Student: The target is a DUF1311 domain-containing protein from Pseudomonadaceae, or possibly one domain of it: MKHTITVLALTLLALPAFADNYATCLLEKMPELQNEPAAYAAAQVCVTKYPDRMNAIVQGSGRSFWSYESGAECALEKSASTQSRTAAYQIRVACNRLYDKPRDLIDEFMPVSVEQSER

The starting binder is an antibody Fv: VH: EVQLQQSGAEVVRSGASVKLSCTASGFTITDFDIHWVKQRPEKGLEWIGWIMIGVLTNYVPKFQGKATMTADTSSNTAYLQLSSLTSEDTAVYYCNAMSDKFEELRSYWGQGTLVTVSA VL: DIVMTQSQKFMSTSVGDRVSITCKASQNVGTRLAWYQQKPGQSPKLMIYSATTRYTGVPDRFTGSGSGTDFTLTISNMQSEDLADYFCQQHRIMKKTFGAGTKLELK

This is the structural model for those sequences.
């Protein structure tokens, strides 16, 4: 009897597994998008699933010793292949929420003013 | 005593999926980020990604779609699922629990699981 | 991608020697560089992180140095239990990458 073994792909992925919040939804759906209509649709999907948006996310909650050092590093990587300005901005907002330190958001002059509107 | 115990060696057919486990004792996995590393003799060490349980997952682009990291906090166990297996997936896979939540960085390694993909 | 190069694949040494293993990054990684030790049949073990910080329990004879692109792991007074493969790894960007390793062998 031995021949087979295989750990099956599991069925219970509904509960444990993935981080599931507005920012991670954006970072999953926005990379690679090539047009504005697709970006608006993706944003609507994420708003529908997570209506509290960034308010439900602790600033900097994605940070660890091994993570991105900043939201800018995250955005540089995640925005590399999108052709949508909306997707790029949504990626930056999500990256900043997860990976910027709570007090670093207001240190920079011009770029920070756009980010500060996100609170 | 702190330990990460990985599941036993697997021999699986090309095209199938496999799910590897990594069970912690002596510590609670939710205090750690769980990293997965692939090792092949000719290719060396490759970082697959890491999971911050309940918050997010991050995958090296090469492994996006190939690997799925999950966790079950009730069994104190992390999982790595590999899909659509090919001969390139034959390797030893390690889990590595890391945490910066303590006074000193902590890094615990499982013993590794050999996955062999047969034609 | 940041490529990590360990130009010495093998190094012959003796107990008591001072050994220096080098690692060069293709881009500036600041001080976000780790060193791992791996013995046959075992998992990798973290030895040094942030270029110079010894992991808990690592003997004082292991010293990390360097910043930017050029890094060195030095083992003073080499012991027989130090015979292993040593890998550098950058942890500056999310895609962590390893050097190919340097294997220490007895002369």
């Amino acid at each position: 009897m031995k021949h087979t073994i295989t750990v099956l792909a599991l069925t219970l992925l509904a509960l444990p597994a993935f981080a599931d919040n507005y920012a991670t939804c954006l970072l999953e759906k926005m990379p690679e998008l090539q047009n504005e209509p697709a970006a608006y649709a993706a944003a609507q999907v994420c708003v529908t699933k997570y209506p509290d948006r960034m308010n439900a996310i602790v600033q900097g909650s994605g940070r660890s010793f091994w993570s991105y050092e900043s939201g800018a590093e995250c955005a540089l990587e995640k925005s590399a292949s999108t052709q949508s300005r909306t997707a790029a901005y949504q990626i930056r907002v999500a990256c900043n929420r997860l990976y910027d330190k709570p007090r670093d958001l207001i240190d920079e002059f011009m770029p920070v003013s756009v980010e500060q509107s996100e609170r | 005593e702190v330990q990460l115990q990985q599941s036993g060696a697997e021999v699986v057919r090309s095209g199938a999926s496999v799910k590897l486990s990594c069970t912690a004792s002596g510590f609670t996995i939710t205090d750690f980020d769980i990293h997965w590393v692939k090792q092949r003799p000719e290719k060396g060490l490759e970082w697959i990604g890491w999971i911050m349980i309940g918050v997010l997952t991050n995958y090296v682009p090469k492994f996006q779609g190939k690997a799925t990291m999950t966790a079950d906090t009730s069994s104190n166990t992390a999982y790595l699922q590999l899909s659509s297996l090919t001969s390139e997936d034959t390797a030893v896979y390690y889990c590595n629990a890391m945490s910066d939540k303590f006074e000193e960085l902590r890094s615990y390694w499982g013993q590794g699981t050999l996955v062999t993909v047969s034609a | 991608d940041i490529v990590m190069t360990q130009s010495q694949k093998f190094m012959s040494t003796s107990v008591g020697d001072r050994v220096s293993i080098t690692c060069k990054a293709s881009q500036n990684v600041g001080t976000r560089l780790a060193w791992y030790q791996q013995k046959p049949g075992q998992s990798p073990k973290l030895m040094i992180y942030s270029a110079t910080t010894r992991y808990t329990g690592v003997p004082d004879r292991f010293t990390g140095s360097g910043s930017g692109t050029d890094f060195t792991l030095t083992i003073s007074n080499m012991q027989s239990e130090d015979l292993a493969d040593y890998f550098c790894q950058q942890h500056r960007i999310m895609k962590k990458t390893f050097g190919a390793g340097t294997k220490l062998e007895l002369k």

Where does it sit?

Tutor: Mainly on the target's loop from Ser61 to Glu69, beside a helix. We number each chain sequentially, without an antibody scheme, and call the best design so far the template. All structures and binding effects here are computed estimates that no experiment has tested.

Student: Take light S50H with light K96R. Ser50 grazes target Phe65, while Lys96 packs on Trp66 and hydrogen-bonds to its backbone. Does the modelled complex tighten or loosen?

Tutor: It loosens, so the template stays. His50 rests against Phe65 and Arg96 keeps the lysine's contacts, which leaves the loss unexplained.

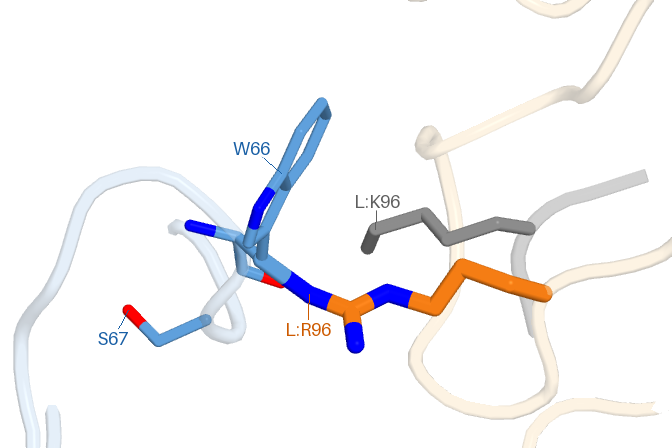
Light K96R near target Trp66 and Ser67, with the old side chain gray, the new orange and the target's residues blue. Only one of the repeated predictions is pictured each time, with dashes for its possible hydrogen bonds; a bond that most other predictions lack is treated as absent in the text.

Student: Neither residue changed by light T52S and light I93W has a steady target contact. Is this variant better or worse?

Tutor: Predicted binding is better, and both mutations enter the template. Trp93, in CDR-L3, lies against the target helix at Glu73 and Leu76, and light Arg92 gains a salt bridge to Glu73. Ser52 still makes no steady contact, so the large ring is the likelier cause, though it isn't tested alone.

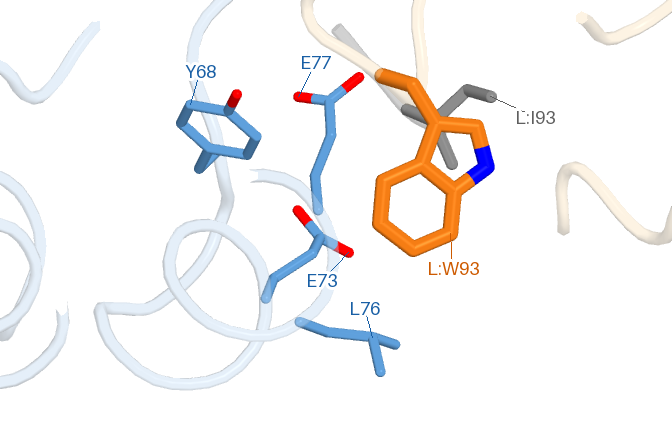
Light I93W with target Tyr68, Glu73, Leu76 and Glu77.

Student: Consider heavy D33V with light R32M. Asp33 brushes target Ser64; Arg32 salt-bridges Glu69 and hydrogen-bonds to the backbone of Phe65 and Ser67. Do they raise, lower or preserve affinity?

Tutor: They lower it in the model. Val33 still brushes Ser64, but Met32 only packs on Glu69. Losing the charge pair and hydrogen bonds probably contributes.

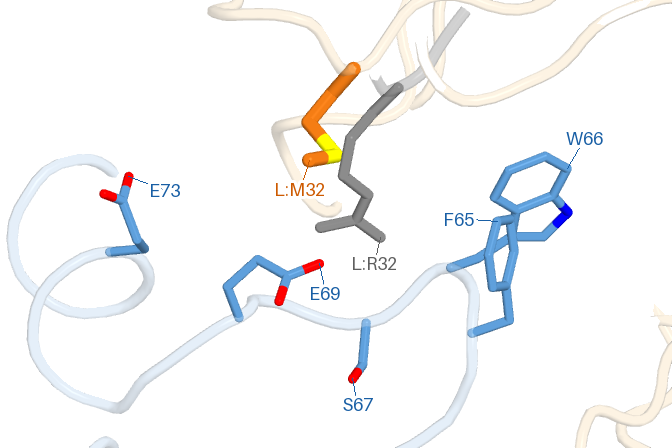
Light R32M with target Phe65, Trp66, Ser67, Glu69 and Glu73.

Student: Next are heavy S99I and light M94R. Ser99 has no lasting contact, and Met94 lies against target Tyr68. Stronger binder, weaker, or no change?

Tutor: A far weaker predicted binder. The model cannot place it reliably, so there are no new contacts to interpret.

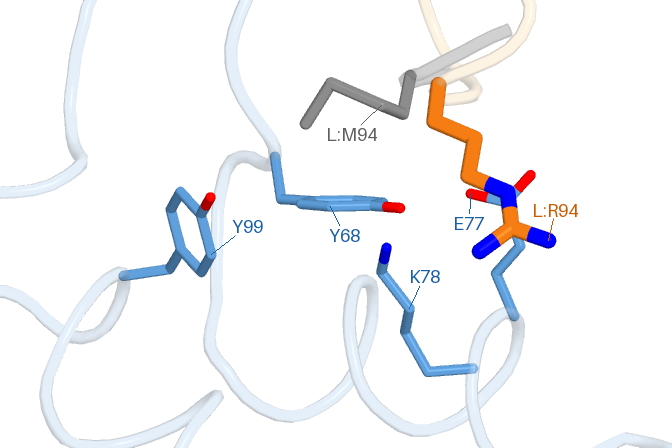
Light M94R with target Tyr68, Glu77, Lys78 and Tyr99.

Student: Is heavy S99R with light W93V likely to hurt? Ser99 makes no steady contact, while Trp93 covers target Glu73 and Leu76.

Tutor: Yes, it is expected to hurt badly. Arg99 finds no partner, and Val93 only skims Glu77. Valine seems too short to cover the helix, like the original isoleucine, though Arg99 may also cost something.

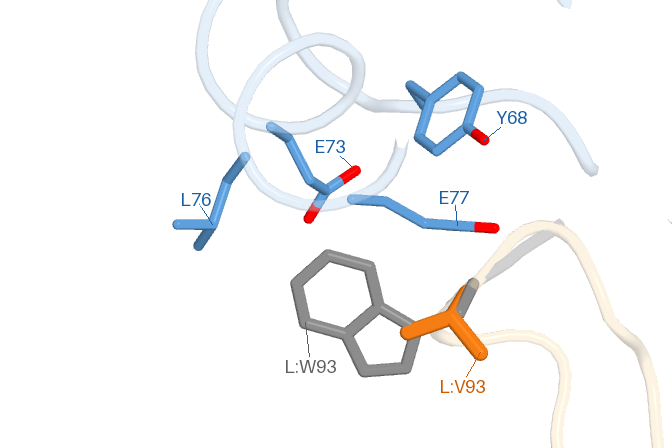
Light W93V with target Tyr68, Glu73, Leu76 and Glu77.

Student: Light R32T and light H91D replace the arginine that holds target Glu69 and a histidine resting on Phe65. Tighter or looser?

Tutor: Much looser in the prediction, with no dependable pose. Plausibly, removing a positive charge and adding a negative one suits this acidic neighborhood poorly.

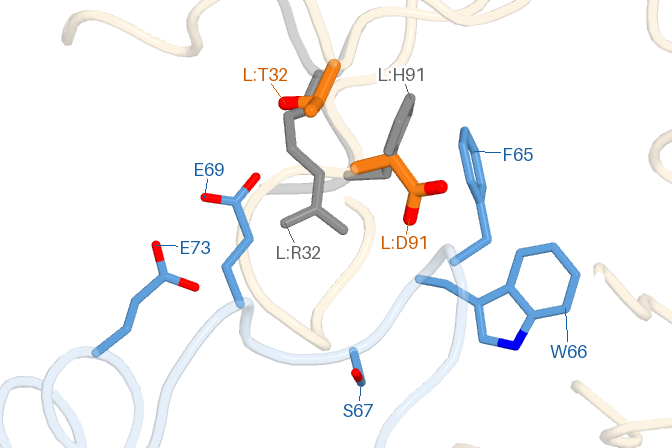
Light R32T and H91D laid onto the template's pose, with target Phe65, Trp66, Ser67, Glu69 and Glu73.

Student: What about heavy D33S with heavy I53L? Asp33 just reaches target Ser64, and Ile53 has no regular contact. Better or worse?

Tutor: Far worse by prediction, and again the binding position is uncertain. Such sparse contacts don't explain it; the mutations might disturb the antibody's own loops.

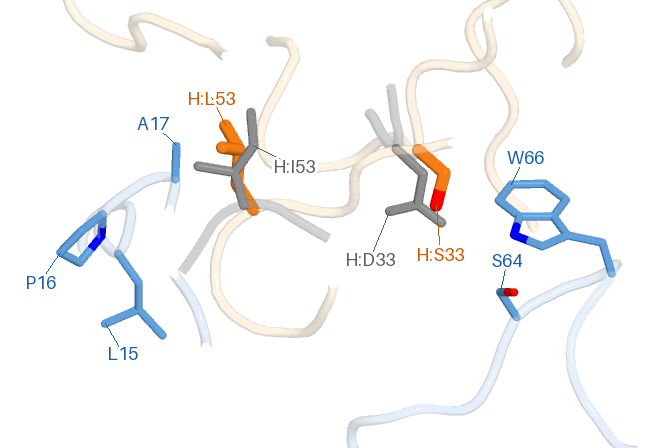
Heavy D33S and I53L with target Leu15, Pro16, Ala17, Ser64 and Trp66.

Student: Consider heavy D100E alone. Asp100, in CDR-H3, packs on target Phe65 and hydrogen-bonds to its backbone. What happens to affinity?

Tutor: Computed affinity falls. Glu100 keeps both interactions and also touches Ser64, so no lost contact accounts for it. Perhaps the longer, more flexible side chain costs more to hold in place.

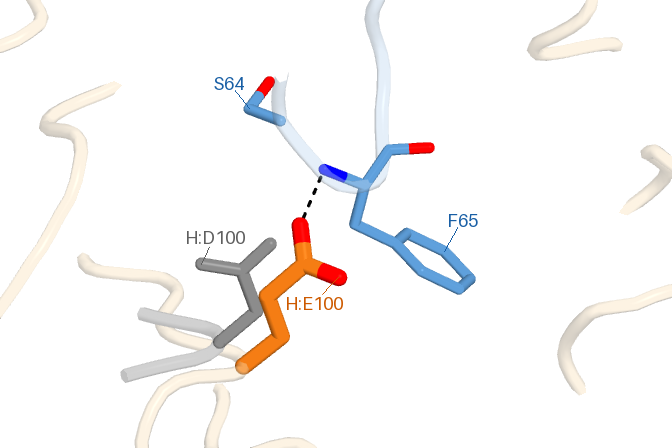
Heavy D100E with target Ser64 and Phe65.

Student: Now heavy M98L with light K96P. Both old residues pack on target Trp66, and Lys96 also bonds to its backbone. Stronger, weaker or unchanged?

Tutor: Much stronger in the model, and this becomes the template. Leu98 stays against Trp66, while Pro96 has no steady contact. Light Met94 gains Ser67 and Tyr99, and heavy Met52 gains Ser64, although a few contacts go, including light Arg92's salt bridge. Proline may stiffen CDR-L3 and remove a charge from beside the tryptophan, or leucine may fit better; the pair shares the credit.

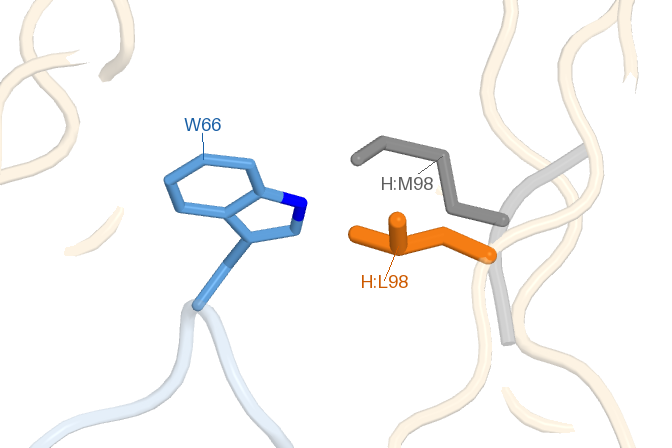
Heavy M98L with target Trp66.

Student: Would light R32K with light M94Y hurt? Arg32 now salt-bridges target Glu69 and Glu73, and Met94 touches Ser67, Tyr68 and Tyr99.

Tutor: Yes, the predicted drop is large. Lys32 pairs only with Glu69, Tyr94 keeps only Tyr68, and light Trp93 leaves Leu76. Light Arg92 picks up Glu73, but apparently that cannot compensate.

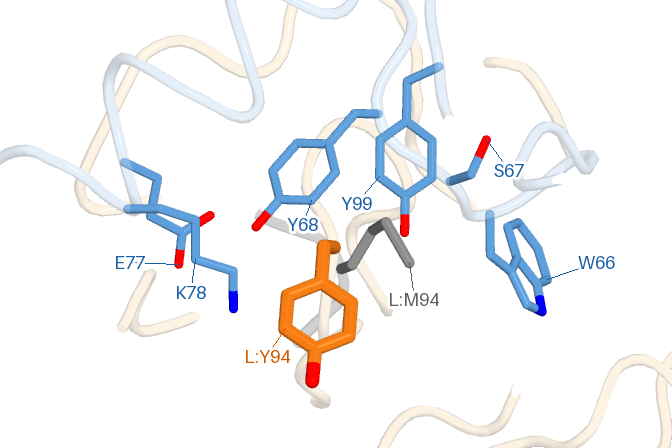
Light M94Y with target Trp66, Ser67, Tyr68, Glu77, Lys78 and Tyr99.

Student: Heavy H35I and light S50F change a histidine against target Trp66 and a serine at the edge of Phe65. Does the complex tighten or loosen?

Tutor: Neither; modelled binding is about the same, and the template stays. Ile35 packs on Trp66 and Phe50 on Phe65, while heavy Val55 loses a backbone hydrogen bond to Asn21. Gains and losses may cancel.

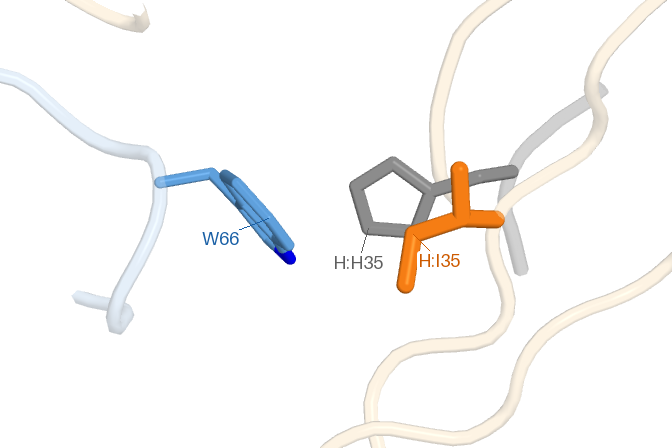
Heavy H35I with target Trp66.

Student: Is heavy T57I with light M94Y better or worse? Thr57 has a backbone hydrogen bond with target Ala19, and Met94 spans Ser67, Tyr68 and Tyr99.

Tutor: Predicted binding is far worse. Ile57 packs on Phe18 instead. Tyr94 touches Tyr68 and Glu77 but misses Ser67 and Tyr99, and light Trp93 again leaves Leu76. That repetition suggests a rigid ring fits poorly here, though it never appears alone.

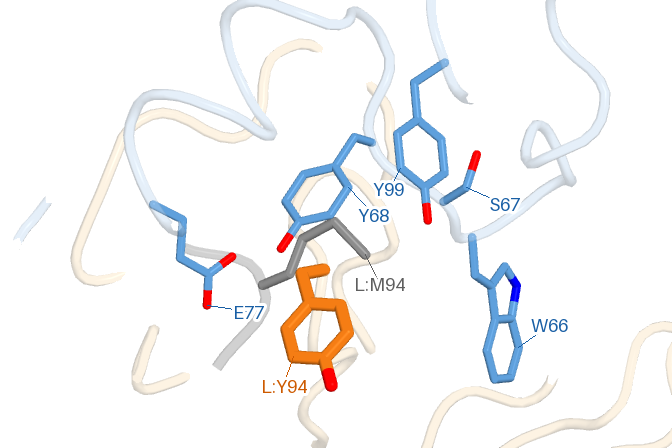
Light M94Y with target Trp66, Ser67, Tyr68, Glu77 and Tyr99.

Student: Consider light H91L with light M94S. His91 rests on target Trp66, and Met94 has those same neighbors. Is affinity raised, lowered or preserved?

Tutor: Sharply lowered, the model says. Leu91 touches Phe65 and Trp66, and Ser94 hydrogen-bonds to the backbone of Trp66 and Tyr68 but cannot reach Tyr99. The new bonds may not repay the lost methionine packing, or His91 may matter itself.

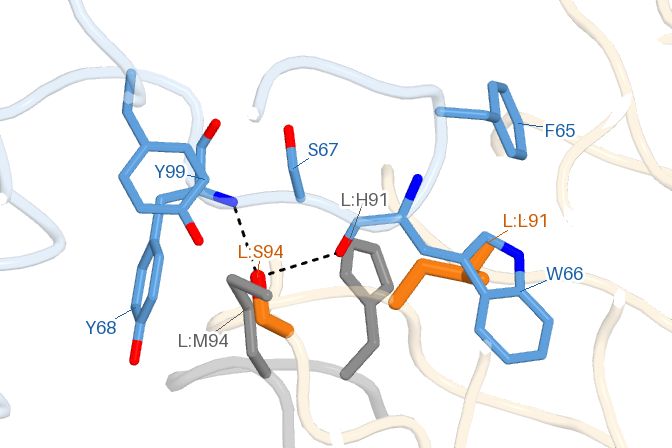
Light M94S and H91L with target Phe65, Trp66, Ser67, Tyr68 and Tyr99.

Student: Where does heavy M52Q fall: stronger, weaker or no change? Met52, in CDR-H2, lies against target Gly62 and Ser64.

Tutor: It is a stronger predicted binder and the new template. The pose shifts, and Gln52 hydrogen-bonds to Ser64 and the backbone of Ser61 and Gly62. This stretch offers exposed polar groups, which an amide probably satisfies better than methionine does.

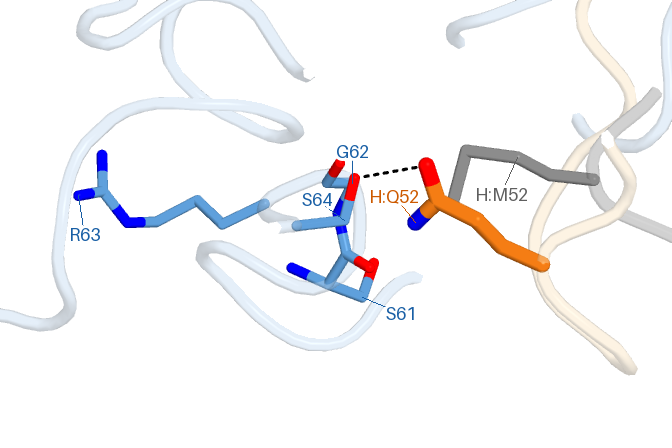
Heavy M52Q with target Ser61, Gly62, Arg63 and Ser64.

Student: Are heavy L56G and light R32Y likely to hurt? Leu56 sits on target Thr24, and Arg32 bridges Glu69 and Glu73.

Tutor: Yes, they are expected to hurt greatly. Gly56 merely brushes Ala19 and Asp20, and Tyr32 hydrogen-bonds to Glu69 without pairing charges. The pose moves and heavy Gln52 loses Ser64. Either mutation could be responsible.

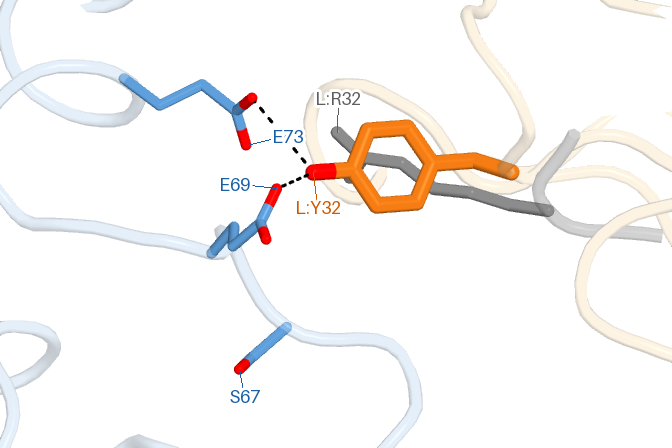
Light R32Y with target Ser67, Glu69 and Glu73.

Student: Heavy V55L changes a valine that packs on target Ser61 and bonds through its backbone to Asn21. Tighter or looser?

Tutor: The modelled complex loosens. Leu55 only grazes Asp20, Asn21 and Ser61. As the pose shifts, heavy Gln52 gains a bond to Arg63 but loses Gly62 and Ser64, and heavy Asp33 also loses Ser64. The longer side chain seems to push this network out of alignment.

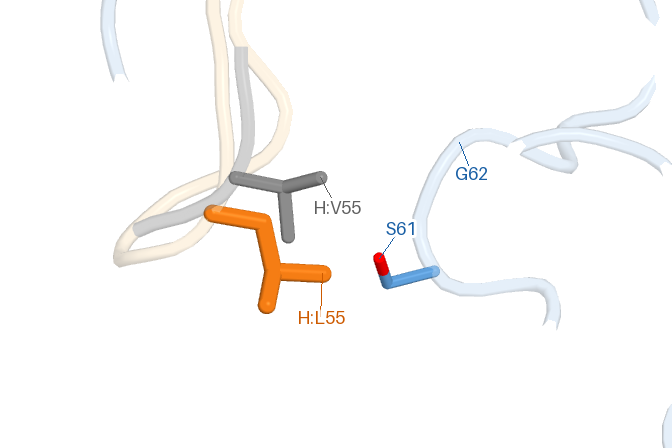
Heavy V55L with target Ser61 and Gly62.

Student: Which design is best overall?

Tutor: The one carrying heavy M52Q and M98L with light T52S, I93W and K96P. It is predicted to bind far better than the start, with a confidently modelled interface: VH: EVQLQQSGAEVVRSGASVKLSCTASGFTITDFDIHWVKQRPEKGLEWIGWIQIGVLTNYVPKFQGKATMTADTSSNTAYLQLSSLTSEDTAVYYCNALSDKFEELRSYWGQGTLVTVSA VL: DIVMTQSQKFMSTSVGDRVSITCKASQNVGTRLAWYQQKPGQSPKLMIYSASTRYTGVPDRFTGSGSGTDFTLTISNMQSEDLADYFCQQHRWMKPTFGAGTKLELK

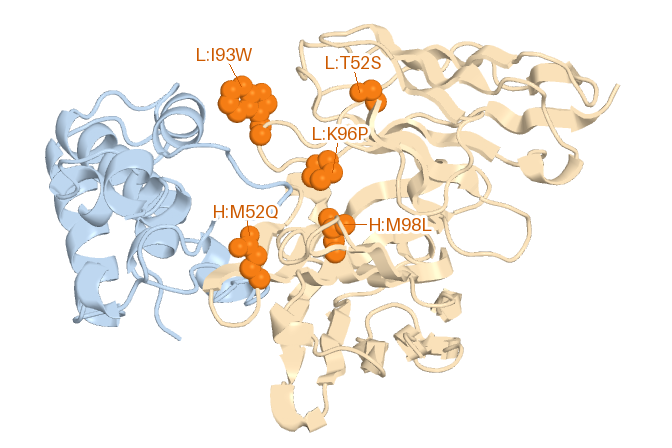
The whole final complex, with the target pale blue, the binder pale orange and side chains that differ from the start as orange spheres.

Student: So what does this target want from a binder?

Tutor: The predictions favor enclosing its Trp66 with mostly nonpolar and aromatic side chains: heavy His35, Trp47, Trp50 and Leu98, plus light His91 and Pro96, which touches it in the final model. Target Phe65 is covered by heavy Asp100 and Leu105 and light Tyr49.

Along target Ser61 to Ser64, they favor hydrogen bonding from heavy Gln52 and Asp33, with a compact valine at heavy 55. Toward the helix, they favor a broad ring at light 93, flexible methionine at light 94 against Tyr68 and Tyr99, and arginine at light 32 to reach both Glu69 and Glu73.

They argue against lengthening heavy Val55 or Asp100. Replacing light Arg32, Trp93 or Met94 also looks costly, though that evidence comes entirely from paired mutations.